Interviewer: The target is 3-dehydroquinate dehydratase: MLGYVTGLGRGEVDSVMREVAQRLRAEGLPLAGAVQHNIETGPSTKCHMDLEVLSGTDVVRISQDLGALSRGCRLDPQGLERVVGLVSAGLDKGAALLLVNKFGKQELDGRGFRPVIAEALGAGVPVLVAVNQSNLEGFLAFAEELAEPLPTDVEAVTDWCRARIGEAAAA

The starting nanobody, numbered sequentially along its chain, is: QWQLVESGGGLVQAGGSLRLSCTASGFTFSDYDFGWYRQTAGNEREWVAFISYKGGAVYADSVKGRFTISRDNAKNTVYLQMNSLKPEDTAVYYCAARRAGRRRASWGQGTPVTVSS

Structure prediction before any mutation:
């Protein structure tokens, strides 16, 4: 029902989530959600964070460049809000799975994707979430007994998604 | 009123084949996801196969390579082609439909399948 993959800190979770989404869409399974792309702009500059919206073709920048002083201030909350609106609209059209990269500080505060995750679970739509290790404790407090840990492995995660998609009507 | 009616069940020898049908009426068939489920006495229903409204299919590990789910939107029918049947496939098979993004599934009455050795 609710599965999560926790981060290694090298972008591997982002790559796993992208590859899982690609495989499931190629199989004709309608997805809602977003996957993250990090784009390096140079050795001395911050990377850009883009979210690809899975129900369409939209790619939205969710990072901001606050100059050389921007330690720890990388998220653009307005960009994230735009993605959340697009993801919610995609979920309303019908989805076999909600895939969220990722559950972070906004979600810990009850914003961002958190309401969309709750909506999907209430509608019986399985959810796959990426969670950085630093946010794991807060995520588990939110998810309680619903959370199922998954290995950082594309094959295992894709198989889990297929099984949950198939089982969703029986639950 | 919408309905789901399964058919095509019966008795077959191991190694044989059956094709189950699930015909839907009374709703917009093309907006729905469909699944096949099976149940033996004293056990929970087990998911077998799923097909999305876009035609994407997934299968339980126990039936991969042997079973194929398909849909014909013009006939409002979902099929389960079951090949290389084994005695452990013996069960009552149910079709279920759920509008994508909705909680409640609608169920058929079931069609029994018996695979003899």
């Amino acid at each position: 029902m609710l599965g999560y993959v926790t981060g290694l800190g090298r972008g591997e979770v982002d790559s796993v989530m992208r590859e899982v989404a690609q495989r499931l869409r190629a199989e004709g399974l309608p997805l809602a959600g977003a996957v993250q792309h990090n784009i390096e702009t140079g050795p001395s500059t911050k990377c850009h964070m883009d979210l690809e919206v899975l129900s369409g073709t939209d790619v939205v920048r969710i990072s901001q460049d606050l100059g050389a002083l921007s330690r720890g201030c990388r998220l653009d909350p307005q960009g994230l809000e735009r993605v959340v609106g697009l993801v919610s609209a995609g979920l309303d059209k019908g989805a076999a799975l909600l895939l969220v990269n990722k559950f972070g500080k906004q979600e810990l505060d009850g914003r961002g994707f958190r309401p969309v995750i709750a909506e999907a679970l209430g509608a019986g739509v399985p959810v796959l979430v990426a969670v950085n290790q630093s946010n794991l404790e807060g995520f588990l407090a939110f998810a309680e007994e619903l959370a199922e840990p998954l290995p950082t492995d594309v094959e295992a995660v894709t198989d889990w998604c297929r099984a949950r998609i198939g089982e969703a009507a029986a639950a | 009123q919408w309905q789901l009616v399964e058919s095509g069940g019966g008795l077959v020898q191991a190694g044989g084949s059956l094709r189950l049908s699930c015909t839907a009426s009374g709703f917009t068939f093309s907006d729905y996801d469909f699944g096949w489920y099976r149940q033996t006495a004293g056990n929970e229903r087990e998911w077998v196969a799923f097909i999305s409204y876009k035609g994407g299919a997934v299968y339980a590990d126990s039936v991969k390579g042997r079973f194929t789910i398909s849909r014909d939107n013009a006939k409002n029918t979902v099929y389960l082609q079951m090949n290389s049947l084994k005695p452990e496939d013996t069960a009552v098979y149910y079709c279920a439909a759920r509008r994508a993004g909705r909680r409640r599934a609608s169920w058929g009455q079931g069609t029994p399948v018996t695979v003899s050795s």

Designer: All structures and binding changes here are computed predictions, not laboratory measurements.

Interviewer: True or false: V58F would cost the binder some binding.

Designer: True, predicted binding drops. In the binder's CDR2 loop, Val58 rests against target Leu29 and Arg162. With phenylalanine there is no reliable pose, so the larger ring may not fit this arrangement.

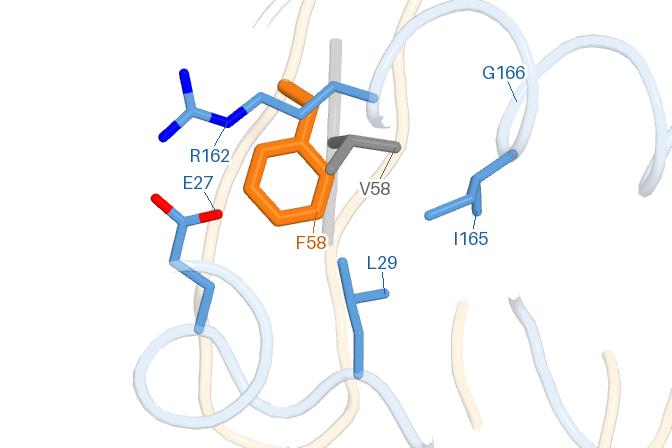
V58F, with the old side chain gray, the new one orange, and target residues including Leu29 and Arg162 blue. Throughout, dashed lines are the polar contacts of just the one model drawn; the description keeps to bonds found in a majority of the models.

Interviewer: Could S52H/R98M/G101K give a tighter hold?

Designer: No, a far looser one is predicted. Binder Ser52 in CDR2 and Arg98 in CDR3 hydrogen-bond to the target backbone at Gly28 and Ala168 respectively, while binder Gly101 only grazes the surface. Losing those bonds could matter, but the variant's placement is uncertain and no single edit can be blamed.

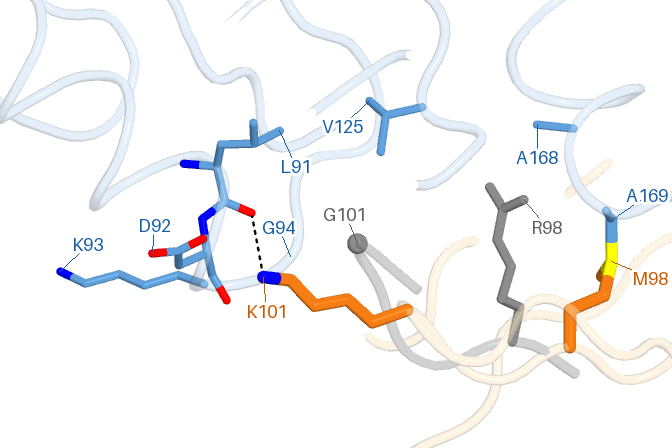
G101K and R98M near target Gly94, Val125 and Ala168.

Interviewer: What happens with K54L/G56Y/V58R?

Designer: Modelled binding gets much weaker, with no dependable pose. In the baseline, binder Lys54 touches target Pro30, and binder Gly56 shares a backbone hydrogen bond with target Gly28. Tyrosine may crowd that approach, and the new arginine could repel target Arg162.

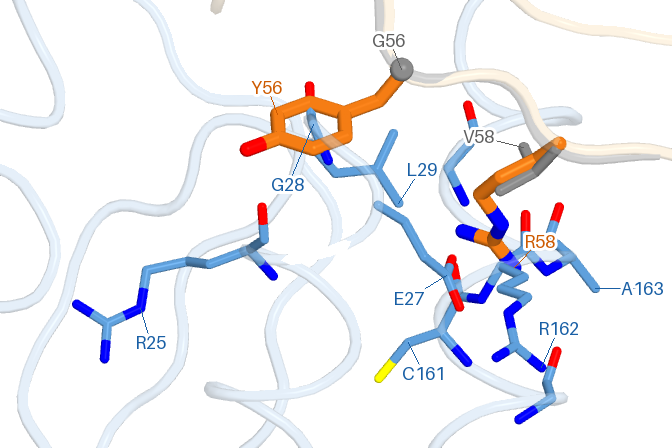
V58R and G56Y laid onto the earlier pose, near target Gly28, Leu29 and Arg162.

Interviewer: How should G56Y alone rank against the baseline?

Designer: Far below it in predicted binding. The complex becomes uncertain, which suggests that an aromatic ring has no room where the binder's glycine meets target Gly28.

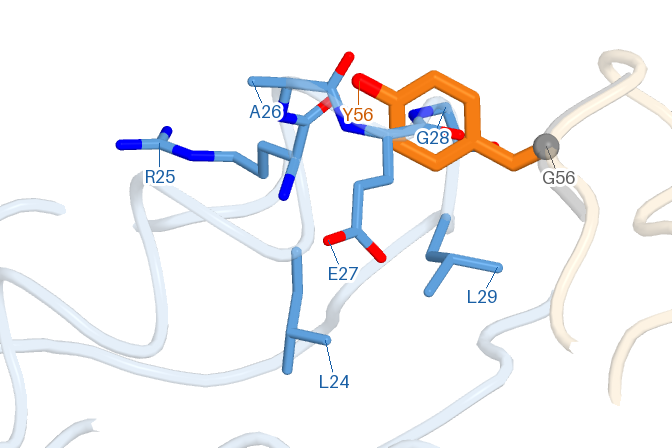
G56Y laid onto the earlier pose, near target Glu27 and Gly28.

Interviewer: True or false: Y53F/K54R/V58F would cost some binding.

Designer: True, a large loss is predicted. Binder Tyr53 and Lys54 both lie against target Pro30. The edits preserve their ring and charge, yet no convincing pose emerges. V58F already hurts alone, and the shares of the other two are unclear.

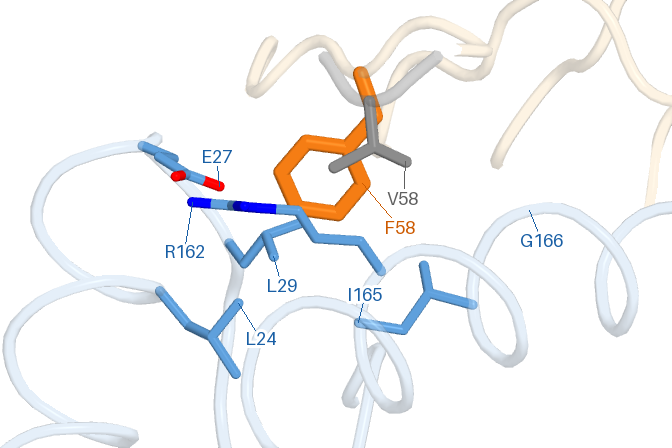
V58F near target Glu27, Leu29 and Arg162.

Interviewer: Could G56A/V58F/R99E tighten the hold?

Designer: Yes, the predicted hold is far tighter, and this becomes the baseline. The pose shifts: binder Ala56 meets target Glu27 in place of the old Gly28 bond, and binder Phe58 reaches target Glu27 as well as Leu29 and Arg162. Binder Ser52 leaves target Pro30 and moves its hydrogen bond to the Glu27 backbone, while binder Tyr53 and Lys54 gain contacts with target Gly28 and Glu27 respectively. CDR3 position 99 has no steady contact before or after. The shift may be what accommodates phenylalanine, but credit belongs to the three edits together.

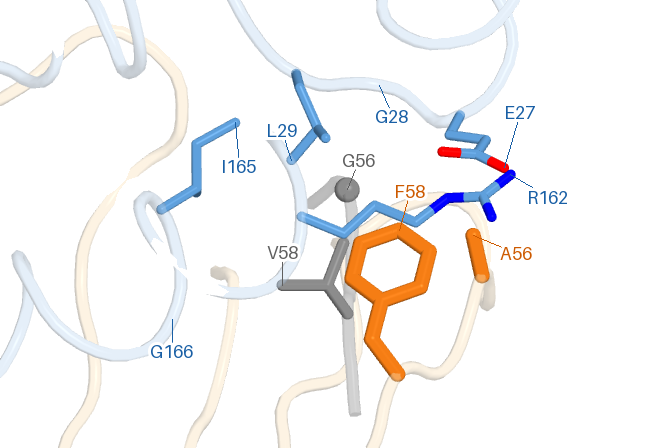
V58F and G56A near target Glu27, Gly28, Leu29 and Arg162.

Interviewer: What happens if we go with K54N?

Designer: Predicted binding gets much weaker. Binder Lys54 lies along target Glu27 and Gly28, where a helix gives way to a loop. Asparagine leaves the docking uncertain, perhaps because it is too short to supply that packing.

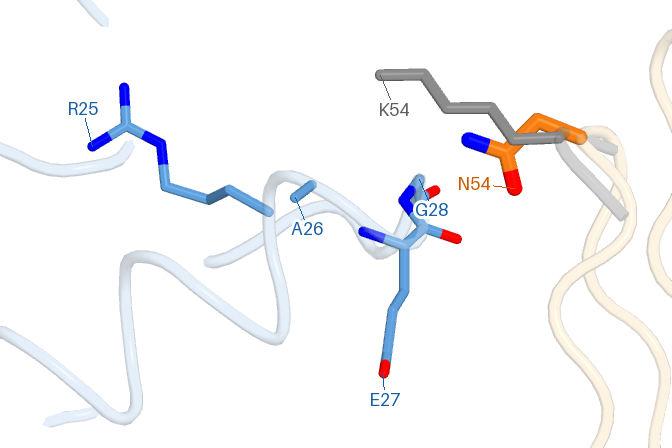
K54N near target Glu27 and Gly28.

Interviewer: Where does S52N rank against the baseline?

Designer: Far below, by prediction. The hydroxyl of binder Ser52 bonds to the backbone of target Glu27. Asparagine can also hydrogen-bond, but gives no trustworthy pose, so its extra length probably spoils the geometry.

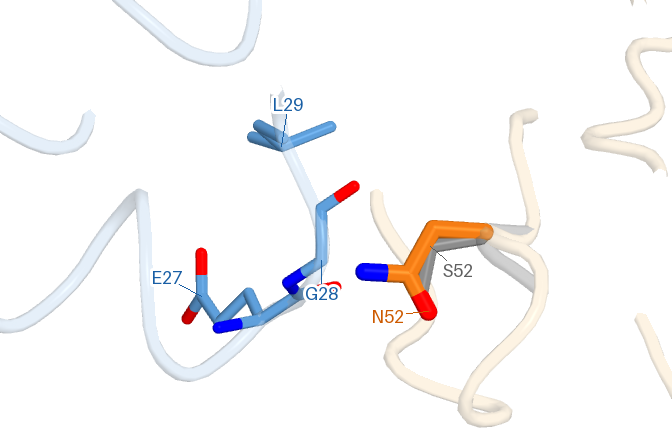
S52N laid onto the earlier pose, near target Glu27, Gly28 and Leu29.

Interviewer: True or false: S52F/F58Y/R103F would cost some binding.

Designer: True, computed binding falls sharply and the pose is unresolved. Phenylalanine side chains cannot replace the hydrogen bonds from binder Ser52 to target Glu27, or from CDR3's Arg103 to the backbone of target Leu91. Tyrosine also adds a hydroxyl to the ring beside target Leu29. Any of these could contribute.

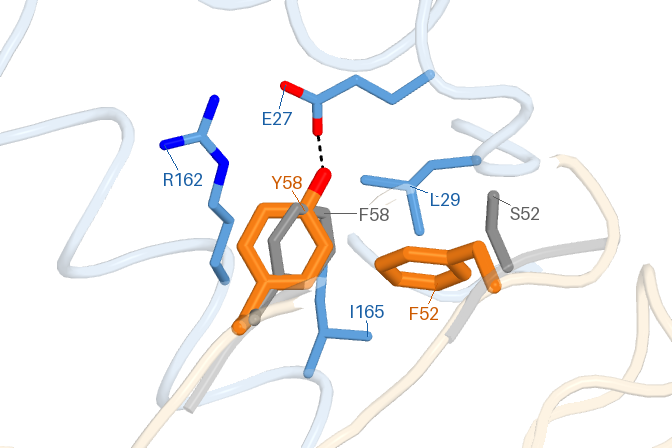
F58Y and S52F near target Glu27, Leu29 and Arg162.

Interviewer: Could A56S give a tighter hold?

Designer: No, the modelled hold is looser. Serine sits against target Glu27 just as alanine does, so the contacts don't explain the loss.

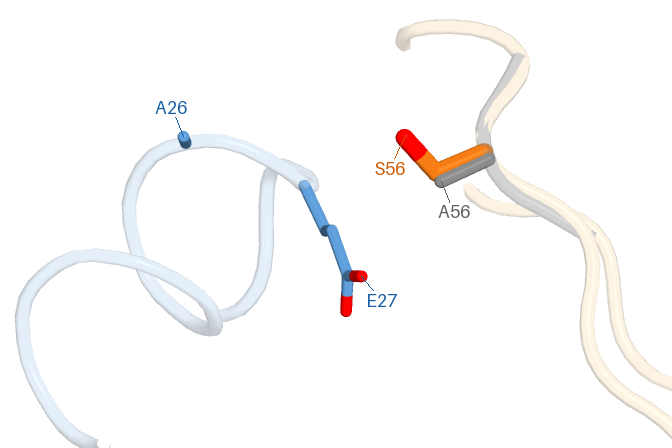
A56S near target Ala26 and Glu27.

Interviewer: And what happens with A56H?

Designer: Binding is expected to weaken greatly. Alanine's methyl fits against target Glu27, whereas histidine yields no reliable placement. Together with the earlier tyrosine, that suggests little room at binder position 56.

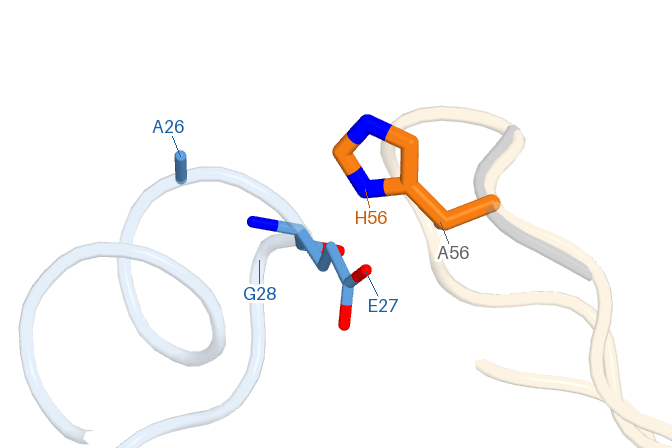
A56H laid onto the earlier pose, near target Ala26, Glu27 and Gly28.

Interviewer: How should A100P rank against the baseline?

Designer: Above it in predicted binding, so it is carried forward. In CDR3, Ala100 has no lasting target contact, but proline settles against target Pro30, and binder Arg103 gains a hydrogen bond to the backbone of target Ala123. The proline ring may both add nonpolar contact and stiffen the loop.

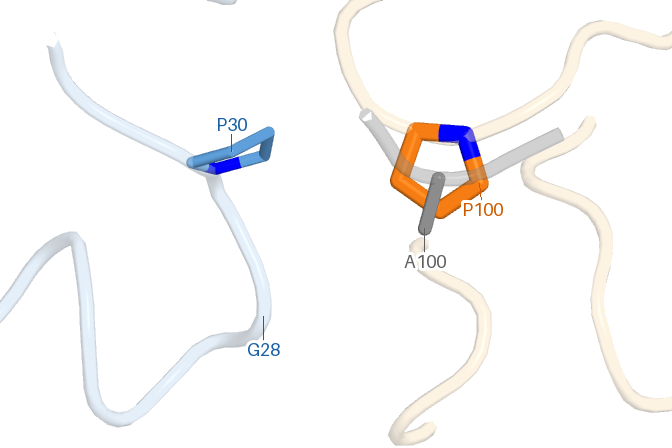
A100P near target Gly28 and Pro30.

Interviewer: True or false: F50I would cost some binding.

Designer: True, and the predicted loss is large. CDR2's Phe50 presses against target Leu29. Isoleucine is also hydrophobic but leaves the pose in doubt, so the ring's reach or flat shape seems to matter.

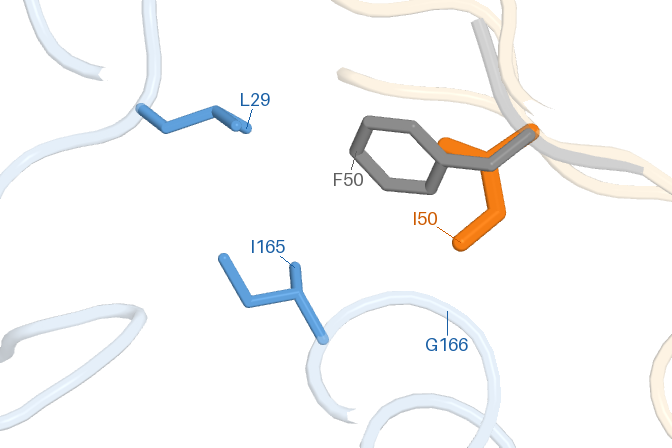
F50I laid onto the earlier pose, near target Leu29, Ile165 and Gly166.

Interviewer: Could K54Q/G101R/R103Y tighten the hold?

Designer: No, the predicted hold stays similar, and the baseline is kept. Binder Gln54 loses target Glu27 but hydrogen-bonds to the Gly28 backbone. Binder Arg101 gives up glycine's backbone bond with target Ala95 and only brushes Lys93. Binder Tyr103 trades the bond to target Ala123 for packing against Pro30, Gly94, Ala95 and Ala96. Elsewhere, binder Phe50 and Trp107 gain contacts while Pro100 loses its own. Gains and losses appear to cancel.

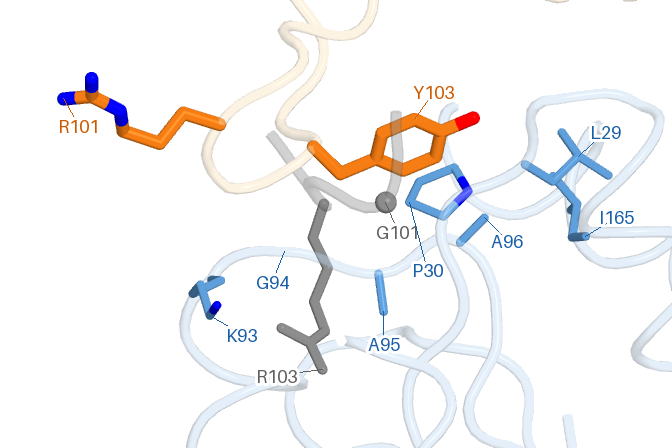
R103Y and G101R, with the old binder laid onto the new pose, near target Pro30, Lys93 and Ala95.

Interviewer: What happens if we go with R103H?

Designer: Computed binding gets much weaker, and no clear pose remains. Histidine may be too short either to reach target Ala123 as arginine does or to cover the patch that tyrosine finds, though tyrosine comes with other edits.

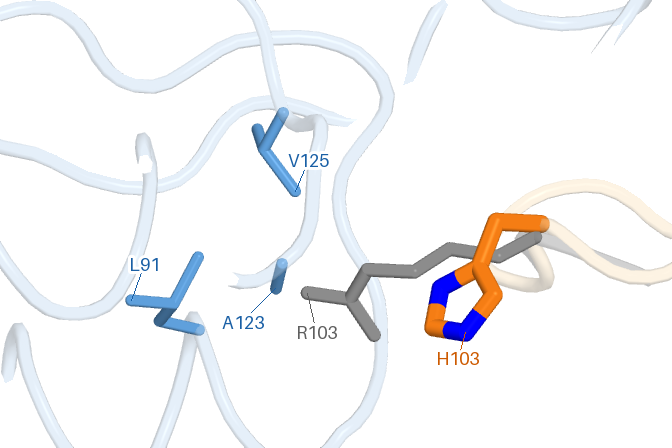
R103H laid onto the earlier pose, near target Leu91, Ala123 and Val125.

Interviewer: Where does Y53N/K54D/P100V rank?

Designer: Far below the baseline in predicted binding, with uncertain docking. Binder Tyr53, Lys54 and Pro100 together cover target Glu27, Gly28 and Pro30. The edits may strip away that packing, and aspartate could repel target Glu27, but the effects can't be separated.

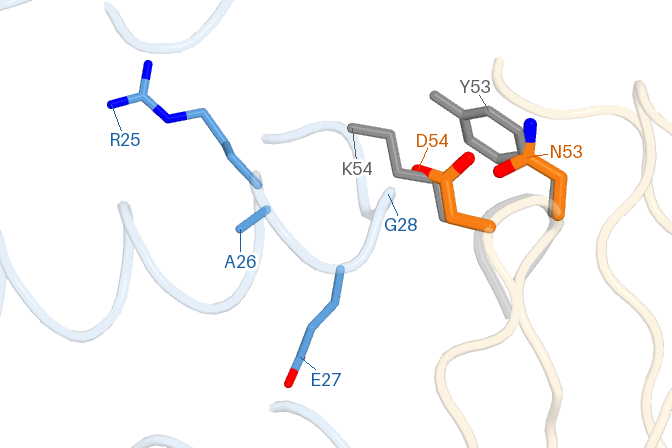
K54D and Y53N laid onto the earlier pose, near target Glu27 and Gly28.

Interviewer: True or false: F58Y/G101A/R103E would cost some binding.

Designer: True, a large loss is predicted, without a credible pose. The added hydroxyl may disturb packing around target Leu29, alanine may strain the backbone that bonds to target Ala95, and glutamate cannot donate arginine's hydrogen bond to target Ala123. None is isolated here.

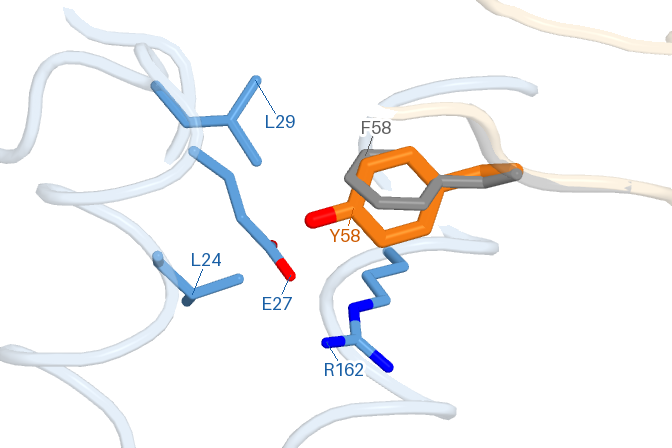
F58Y laid onto the earlier pose, near target Glu27, Leu29 and Arg162.

Interviewer: Which design is best overall?

Designer: The one carrying G56A/V58F/R99E/A100P, which has a confidently modelled interface and is predicted to bind far better than the start: QWQLVESGGGLVQAGGSLRLSCTASGFTFSDYDFGWYRQTAGNEREWVAFISYKGAAFYADSVKGRFTISRDNAKNTVYLQMNSLKPEDTAVYYCAAREPGRRRASWGQGTPVTVSS

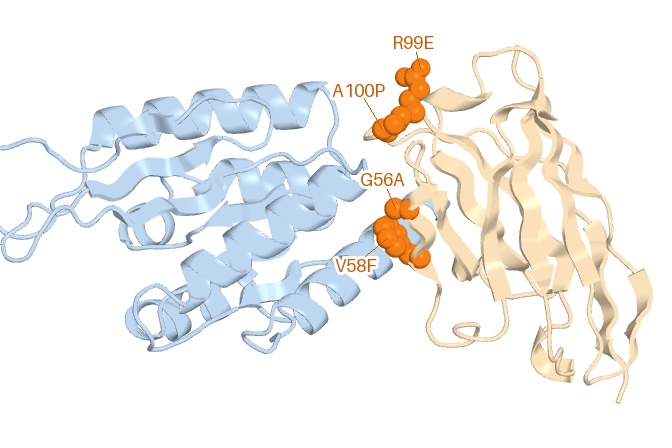
The final complex, with the target pale blue, the binder pale orange and side chains that differ from the start as orange spheres.

Interviewer: So what does this target want from a binder?

Designer: The predictions favor a close CDR2 fit around target Glu27, Gly28 and Leu29. On the binder, that means phenylalanine at 50, serine's small hydroxyl at 52, a long side chain such as lysine at 54, and alanine at 56, with Tyr53 alongside. Phe58 is favored in the company of Ala56 and Glu99, but not alone.

In CDR3, they favor Pro100 against target Pro30, Gly101 bonding to target Ala95, and Arg103 reaching target Ala123, although binder Gln54, Arg101 and Tyr103 together do about as well. Framework Tyr37, Trp47 and Trp107 rest on the target's C-terminal helix, but no variant tests them.

They disfavor bulk at binder positions 52 and 56, even serine at 56, and the shorter replacements tried at 50, 54 and 103. The modelled hydrogen bonds go to the target's backbone, so reach and shape appear to matter more than pairing charges.